Q: The target is the bacterial transcriptional regulator MraZ: MNKEKCFIGEYRYSVDDKGRTMFPAHYRCDTGSPYVLTKGMDRCLYLFDDRVWTSIIERFYGDLIPVSSDNRAFVRILFSGAATVELDKIGRISIPQHLREYASLDKEVVFAGALTHLEIWDVHIWDTYRSKAEKVFEQNIGALQAR

The starting design is a 94-residue minibinder: GITDEELKAETDAFAKSMGQRLFDLFVRFVRGEITPEEAQAELEELREEHREKHAELMSQAQSLEPALYADEGLALLEVMGGALFDFIQKAINQ

Predicted complex (target, then binder):
């Protein structure tokens, strides 16, 4: 069975005034809809297909955090920041405003593959992040040569 | 090397521990037991620990043929790293 276990590459798209952006065709390897957007670790958004998101929810409630009144409130807050999104007729998704604010999305975004999911970044934040990663790589090469 | 079962167990244990520690931090802050500055410092320590452990677990997962459960556990840590830390950060900033 062909699985969507490998999201690779990056794609750049504009975001319109209503927060809509094209969804990369290369990442539509299943039925696709709906998808789930969540807050990422590094001020980006993560995009999951619905089946993966459902598995995360079930694992969280079932196995990892014992259900109590306090824990239920905290878990509910965790998932309230997620949003389901659907492709429209021309292949766009609409990114809710609160998620655009979290990730500082403006007029252009980068979709970056992260193997098990997609990441959505503001283009300027992504370029800064990539530049820092390239610098760390160059320093590591220099350290190896100096040895 | 680490087995798929061991990676799943380590991921689950860390997710549970971090969730409890974040909840404890939040409760102590809203009860006034720590100052906003103390809460911010503790939050940053937990954020760095979370990021470091996630990277370690991701590296171990890449050395195995990926299993669905291991991938889902790592995805859970990633969601925690975004959503829970953002929630507590906003509470401290209020």
């Amino acid at each position: 069975m062909n699985k969507e276990k490998c999201f690779i590459g990056e794609y750049r798209y504009s975001v319109d005034d209503k927060g809509r952006t094209m969804f990369p065709a290369h990442y539509r390897c299943d039925t696709g809809s709906p998808y789930v957007l969540t807050k990422g670790m590094d001020r980006c958004l993560y995009l999951f297909d619905d089946r993966v998101w459902t598995s995360i929810i079930e694992r969280f409630y079932g196995d990892l955090i014992p259900v109590s009144s306090d824990n239920r409130a905290f878990v509910r807050i965790l998932f309230s920041g997620a949003a389901t999104v659907e492709l429209d007729k021309i292949g766009r998704i609409s990114i809710p405003q609160h998620l655009r604010e979290y990730a500082s999305l403006d007029k252009e975004v980068v979709f970056a593959g992260a193997l098990t999911h997609l990441e959505i970044w503001d283009v300027h934040i992504w370029d800064t992040y990539r530049s820092k990663a390239e610098k760390v790589f160059e320093q590591n090469i220099g350290a190896l040569q100096a040895r | 090397g680490i087995t798929d079962e061991e990676l799943k167990a380590e991921t689950d244990a860390f997710a549970k521990s971090m969730g409890q520690r974040l909840f404890d931090l939040f409760v102590r802050f809203v009860r006034g037991e720590i100052t906003p500055e103390e809460a911010q410092a503790e939050l940053e320590e937990l954020r760095e620990e979370h990021r470091e452990k996630h990277a370690e677990l991701m590296s171990q997962a890449q050395s195995l043929e990926p299993a669905l459960y291991a991938d889902e556990g790592l995805a859970l840590l990633e969601v925690m790293g975004g959503a829970l830390f953002d929630f507590i950060q906003k509470a401290i900033n209020q």

What is the site like?

A: It combines nonpolar target residues, including Met41, Phe48, Phe60 and Phe74, with charged ones such as Lys39, Arg43 and Asp70. The binder meets it mainly through helix 3. All structures and binding outcomes here are computed, not measured.

Q: Where does A15E+E78D+V79L fall: stronger binder, weaker binder or no change?

A: Weaker, by prediction. Originally, binder Ala15 touches target Leu64, Glu78 lies against target Met41 and Tyr46, and Val79 meets target Phe48 and Trp53. The mutant has no reliable pose, so its contacts cannot explain the loss.

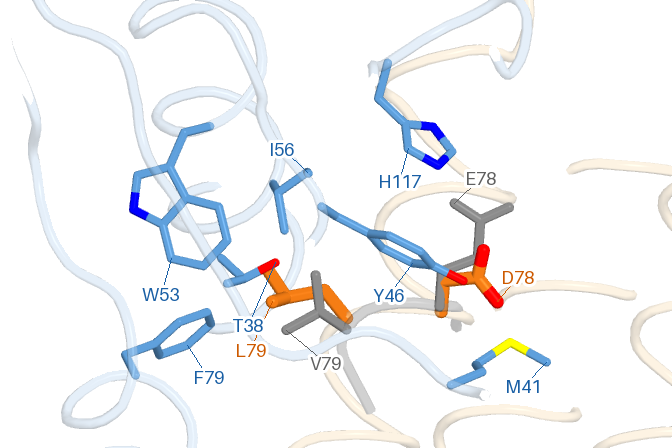
V79L and E78D, laid onto the earlier pose near target Met41, Tyr46 and Trp53, with old side chains gray, new ones orange and target residues blue. Throughout, dashed lines are the polar contacts of just the one model drawn; a bond that most other predictions lack is treated as absent in the text.

Q: Does K16R+F87R+I88L improve binding, or is it a liability?

A: It's a predicted liability, again without a dependable pose. Binder Lys16 originally touches target Leu64, Ile88 grazes target Phe74, and Phe87 rests on target Phe74 and Ile77. Arginine may suit that greasy patch poorly.

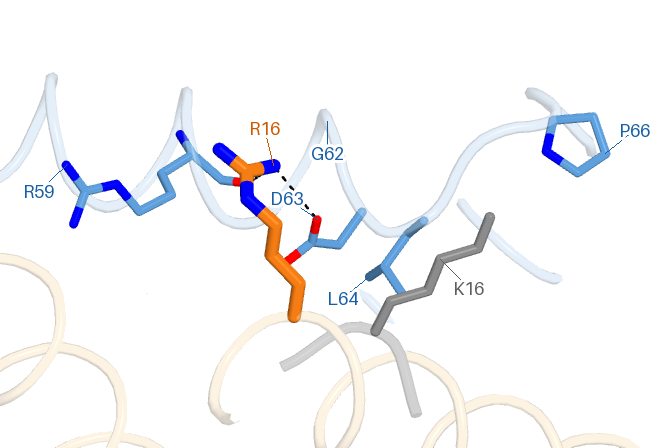
K16R near target Asp63 and Leu64.

Q: Briefly: F23Y+L68M+F85E and binding?

A: A predicted improvement, and all three carry forward. In binder helix 1, Tyr23 keeps the contact with target Phe74 and adds a hydrogen bond to target Ser68. In helix 3, two previously idle positions engage: Met68 meets target Leu115 and Thr116, and Glu85 just reaches target Arg43. Any of them could contribute.

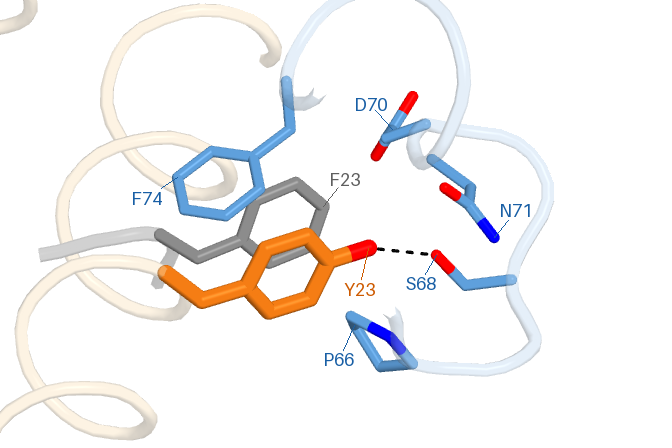
F23Y near target Ser68 and Phe74, with the old binder laid onto the new pose.

Q: Does R47M+M68E+G81I bind more strongly than the best design so far?

A: Yes, far more strongly in the prediction, so it takes over. Binder Ile81 reaches target Met41, where glycine makes no lasting contact. Met47, in binder helix 2, stays on that same methionine, and Glu68 stays on target Leu115 and Thr116. Burying the methionine plausibly helps, though G81I is not isolated.

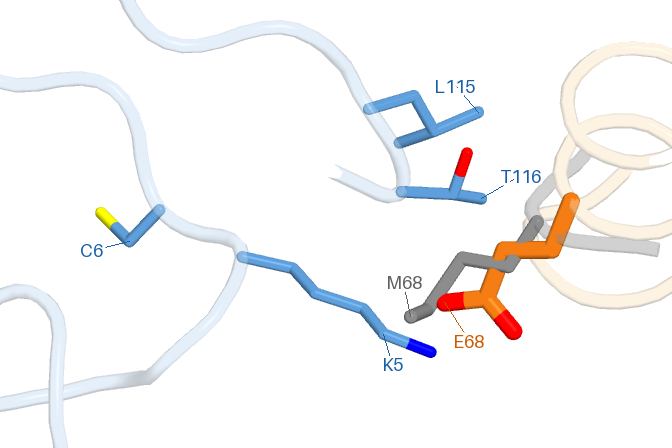
M68E beside target Leu115 and Thr116.

Q: Is M47R+I81G+E85F stronger, weaker or unchanged?

A: Far weaker, as modelled, with no trustworthy pose. It replaces two nonpolar side chains on target Met41 and removes binder Glu85, which by now hydrogen-bonds to target Tyr102 and the Asp42 backbone. Either loss could matter.

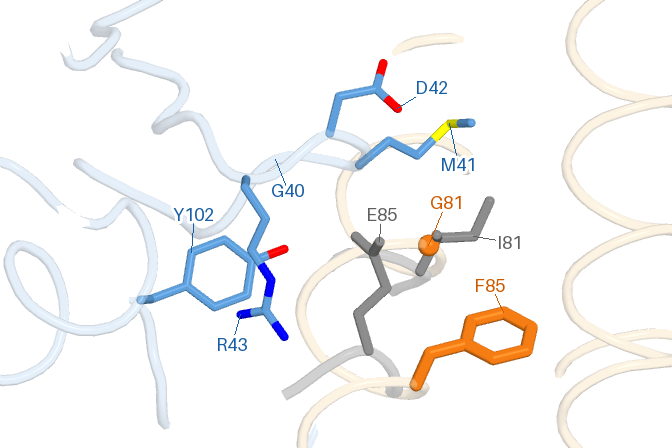
E85F and I81G near target Met41, Arg43 and Tyr102.

Q: Does E68M+D71T help binding or hurt it?

A: It is predicted to help, and becomes the best design so far. Binder Met68 touches target Thr116 but no longer Leu115, while Thr71 touches both without aspartate's hydrogen bonds. The contacts don't explain the gain; shedding two charges beside this uncharged loop may make burial easier.

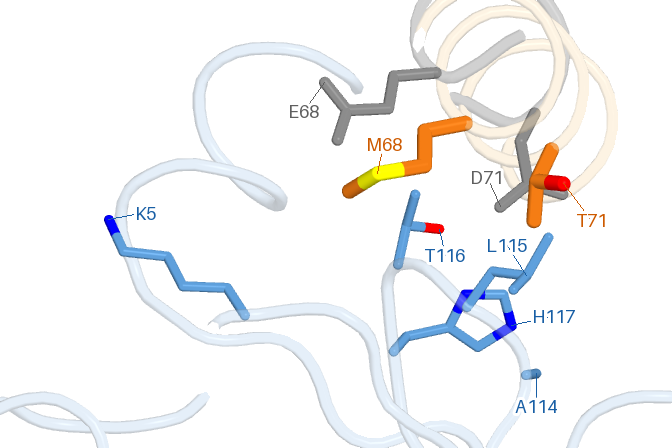
D71T and E68M beside target Leu115 and Thr116.

Q: In short, what does M47K+V79I+I81L do to binding?

A: Essentially nothing in the prediction, so it isn't kept. Binder positions 47 and 81 still cover target Met41, and Ile79 keeps valine's contacts with target Thr38 and Phe48. Lys47 gains a salt bridge to target Asp42, while binder Glu85 loses one to target Arg43.

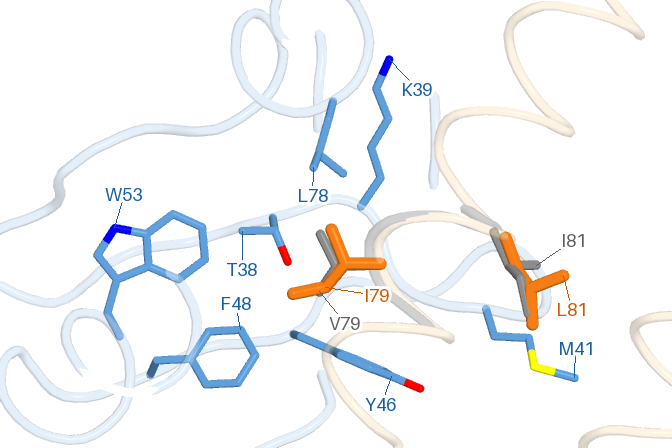
V79I and I81L near target Thr38, Met41 and Phe48.

Q: Does M47E+M68K+V79I bring stronger binding?

A: No, computed binding about matches the best design so far. Binder Glu47 still touches target Met41. Lys68 adds a salt bridge to target Glu4, and Ile79 keeps target Phe48 but loses Thr38. Exposed salt bridges often yield little, because water competes for the charges.

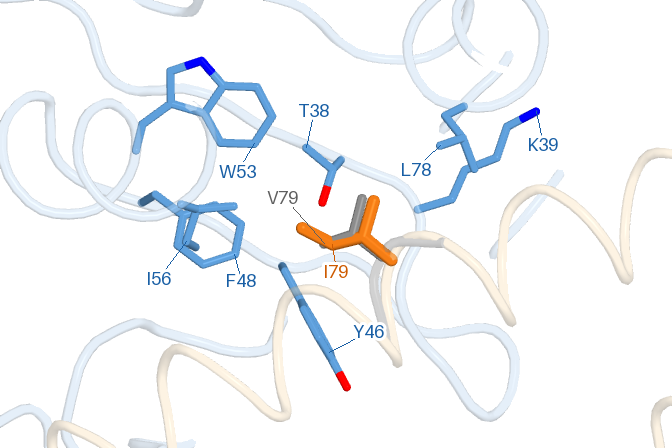
V79I near target Thr38 and Phe48.

Q: How would you sort D12G+G82Y: stronger, weaker or the same?

A: Much weaker, by prediction. Binder Gly82 sits just off target Lys39, Gly40 and Tyr102. Its replacement presses on the lysine and tyrosine, while helix 1 loses contacts with target Asp70. The bulky ring may shift the binder, though glycine at binder position 12, on the interface's fringe, could also loosen helix 1.

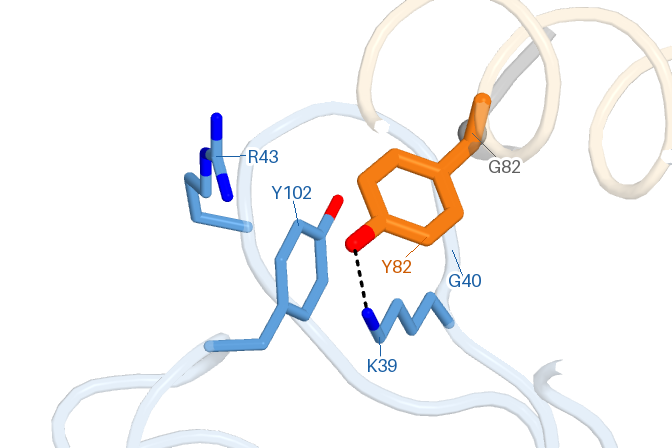
G82Y near target Lys39, Gly40 and Tyr102.

Q: Is V79I+G82A an improvement or a liability?

A: Neither; it is modelled as neutral. Binder Ile79 keeps target Phe48 and trades Thr38 for Ile56. Ala82 settles against target Lys39 and Gly40, so a methyl group seems to fit, although binder Glu78 loses its backbone hydrogen bond to target Met41.

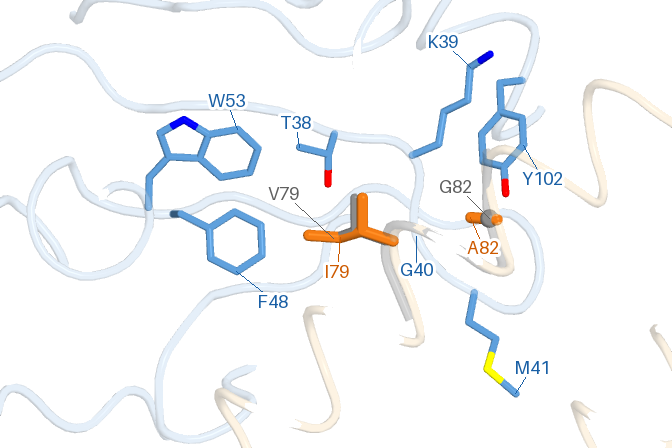
V79I and G82A near target Lys39, Gly40 and Phe48.

Q: Briefly, the effect of R31T+M47V+L76Y?

A: Little or none is predicted. Binder Thr31 gives up arginine's salt bridge to target Asp70, and the shorter Val47 only grazes target Met41. Tyr76 keeps leucine's contacts with target Ile56, Arg59 and Phe60 and hydrogen-bonds to target Asp63. Gains and losses may cancel.

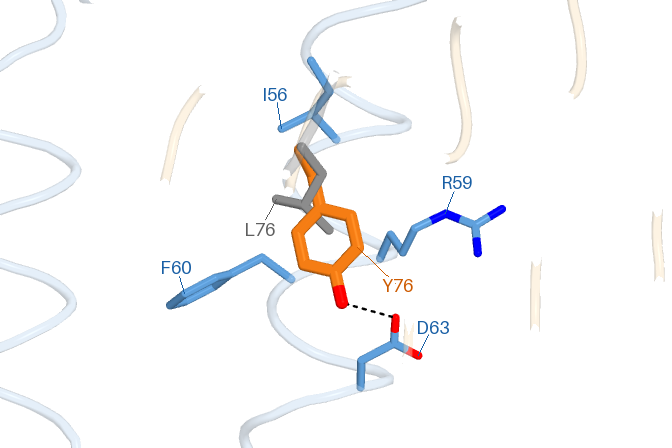
L76Y among target Ile56, Arg59, Phe60 and Asp63.

Q: Does F26L+E78L+E85Y outdo the best design so far?

A: No, predicted binding weakens sharply. Binder position 26 loses target Ala73, position 78 loses hydrogen bonds to target Met41 and Tyr46, and Tyr85 merely leans on target Arg43 instead of forming a salt bridge. The lost charge pairing is one plausible cause.

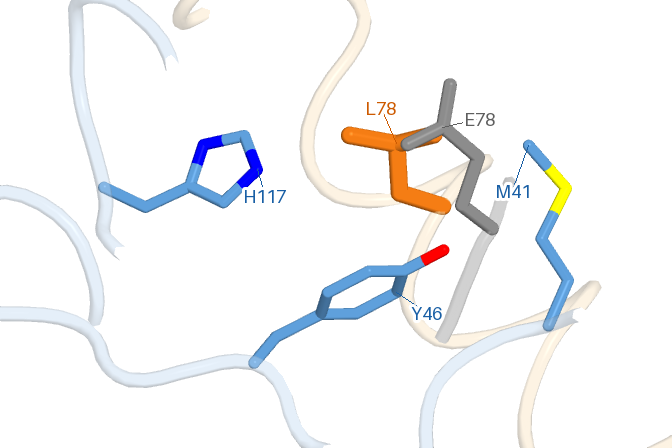
E78L beside target Met41 and Tyr46.

Q: Which bin for R31K+T71V+G82A: stronger, weaker or no change?

A: No real change is expected. Binder Lys31 loses the salt bridge to target Asp70, suggesting that bridge is dispensable. Val71, shaped like threonine, stays on target Leu115 and Thr116, and Ala82 again meets target Lys39 and Gly40.

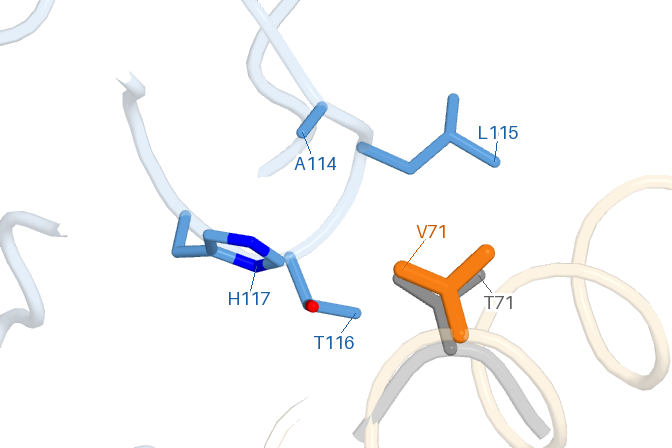
T71V beside target Leu115 and Thr116.

Q: Does P66A+E85D improve binding or impair it?

A: Neither, according to the prediction. Binder position 66 has no stable target contact either way, and Asp85 preserves the salt bridge to target Arg43. Charge seems to matter more there than length.

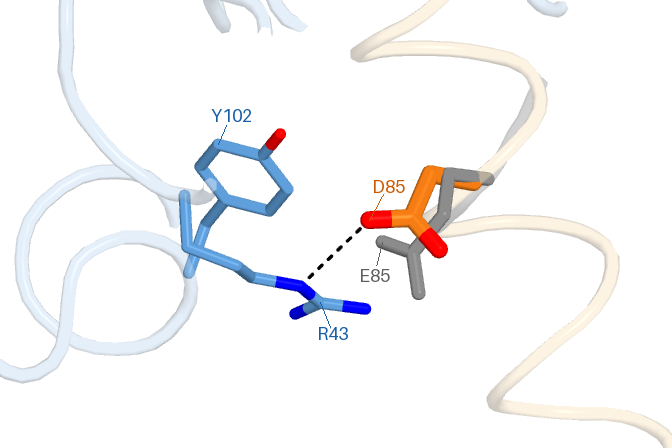
E85D near target Arg43 and Tyr102.

Q: E72Q+G82D+E85S and binding?

A: A large predicted loss. Binder Gln72 leaves target Val52 and Ser55 and hydrogen-bonds to target Glu4 and Arg59. Asp82 bonds to target Tyr102, Ser85 lets go of target Arg43, and helix 2 loses contacts with target Met41. Crowding at 82 or the missing acid at 85 could be responsible.

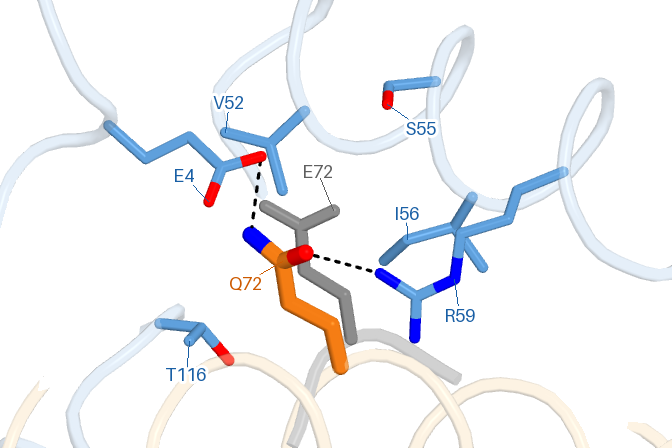
E72Q near target Glu4, Ser55 and Arg59.

Q: Does F26Y+Y69Q+D86L strengthen binding?

A: No, modelled binding weakens. Binder Tyr26 loses target Ala73, and Gln69 scarcely reaches target Arg59, which tyrosine lies against. Leu86 still touches target Lys39 and Tyr102 but cannot make aspartate's salt bridges to target Lys39 and Arg43. Leaving those charges unpaired may be costly.

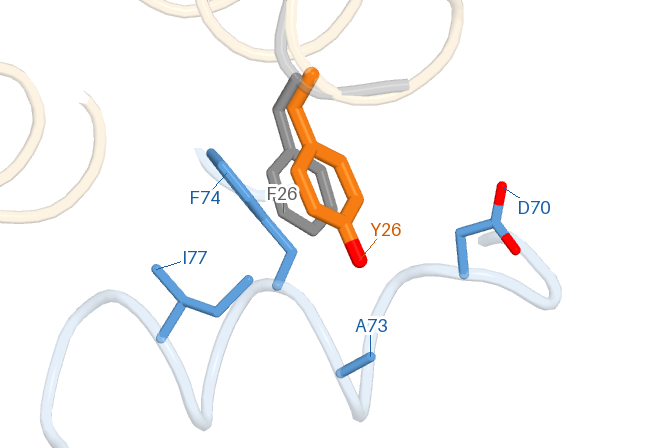
F26Y near target Ala73, Phe74 and Ile77.

Q: Is Y23F+T71S+E78G a stronger binder, a weaker one or neither?

A: Neither, as computed. Binder Phe23 loses its hydrogen bonds to target Asn71 but stays on that patch, while Ser71 adds bonds to target Ala114 and Thr116. Gly78 loses target Tyr46 yet keeps the backbone bond to target Met41. The lost interactions appear dispensable or compensated.

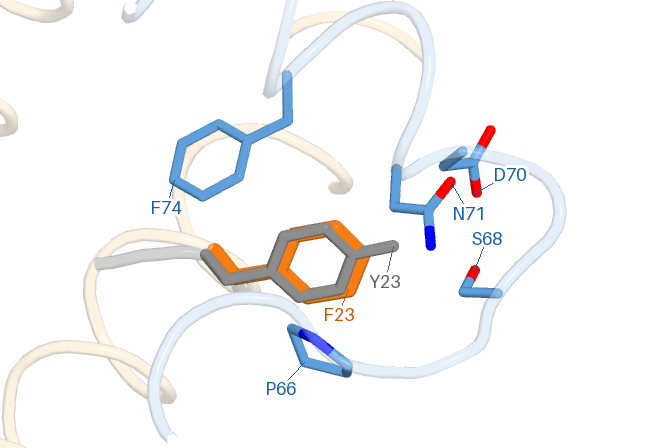
Y23F near target Asp70, Asn71 and Phe74.

Q: Is T71E+V79E a benefit or a liability?

A: A severe liability in the prediction. Binder Glu71 stays on target Leu115 and Thr116, but Glu79 trades target Phe48 for Trp53, and binder Glu72 loses its bond to target Ser55. Burying a charge among aromatic rings is the likely problem, though T71E may contribute.

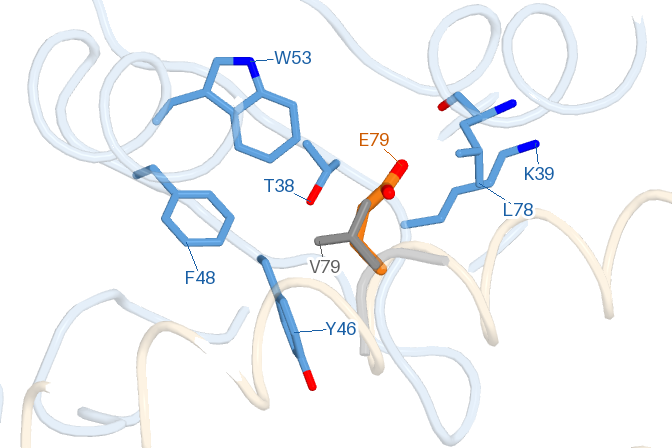
V79E among target Thr38, Phe48 and Trp53.

Q: Which design is best overall?

A: The one reached with E68M+D71T, predicted to bind far better than the start and modelled with a confident interface. Altogether it carries F23Y+R47M+L68M+D71T+G81I+F85E: GITDEELKAETDAFAKSMGQRLYDLFVRFVRGEITPEEAQAELEELMEEHREKHAELMSQAQSLEPAMYATEGLALLEVMIGALEDFIQKAINQ

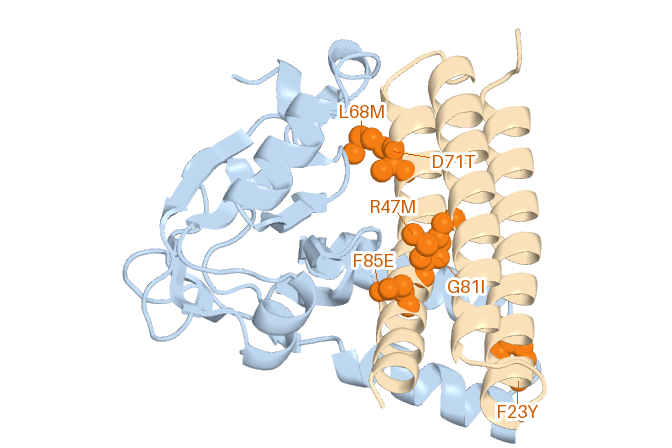
The final complex, with the target pale blue, the binder pale orange and side chains that differ from the start as orange spheres.

Q: What does this target want from a binder?

A: The predictions favor a nonpolar face on binder helix 3, with Leu76, Val79, Met80 and Phe87 covering the patch around target Phe48, Phe60 and Ile77. They also favor isoleucine or leucine at binder position 81 against target Met41, and acids at 85 and 86 facing target Arg43 and Lys39. Aromatic rings at binder positions 23 and 26 cover target Phe74, and a small, uncharged residue suits 71. Binder positions 31 and 47 look forgiving.

Because the mutations come in groups, each preference is an inference. On that basis, the predictions disfavor an acid at 79, tyrosine or aspartate in place of glycine or alanine at 82, arginine at 87, and removing the acids at 85 and 86.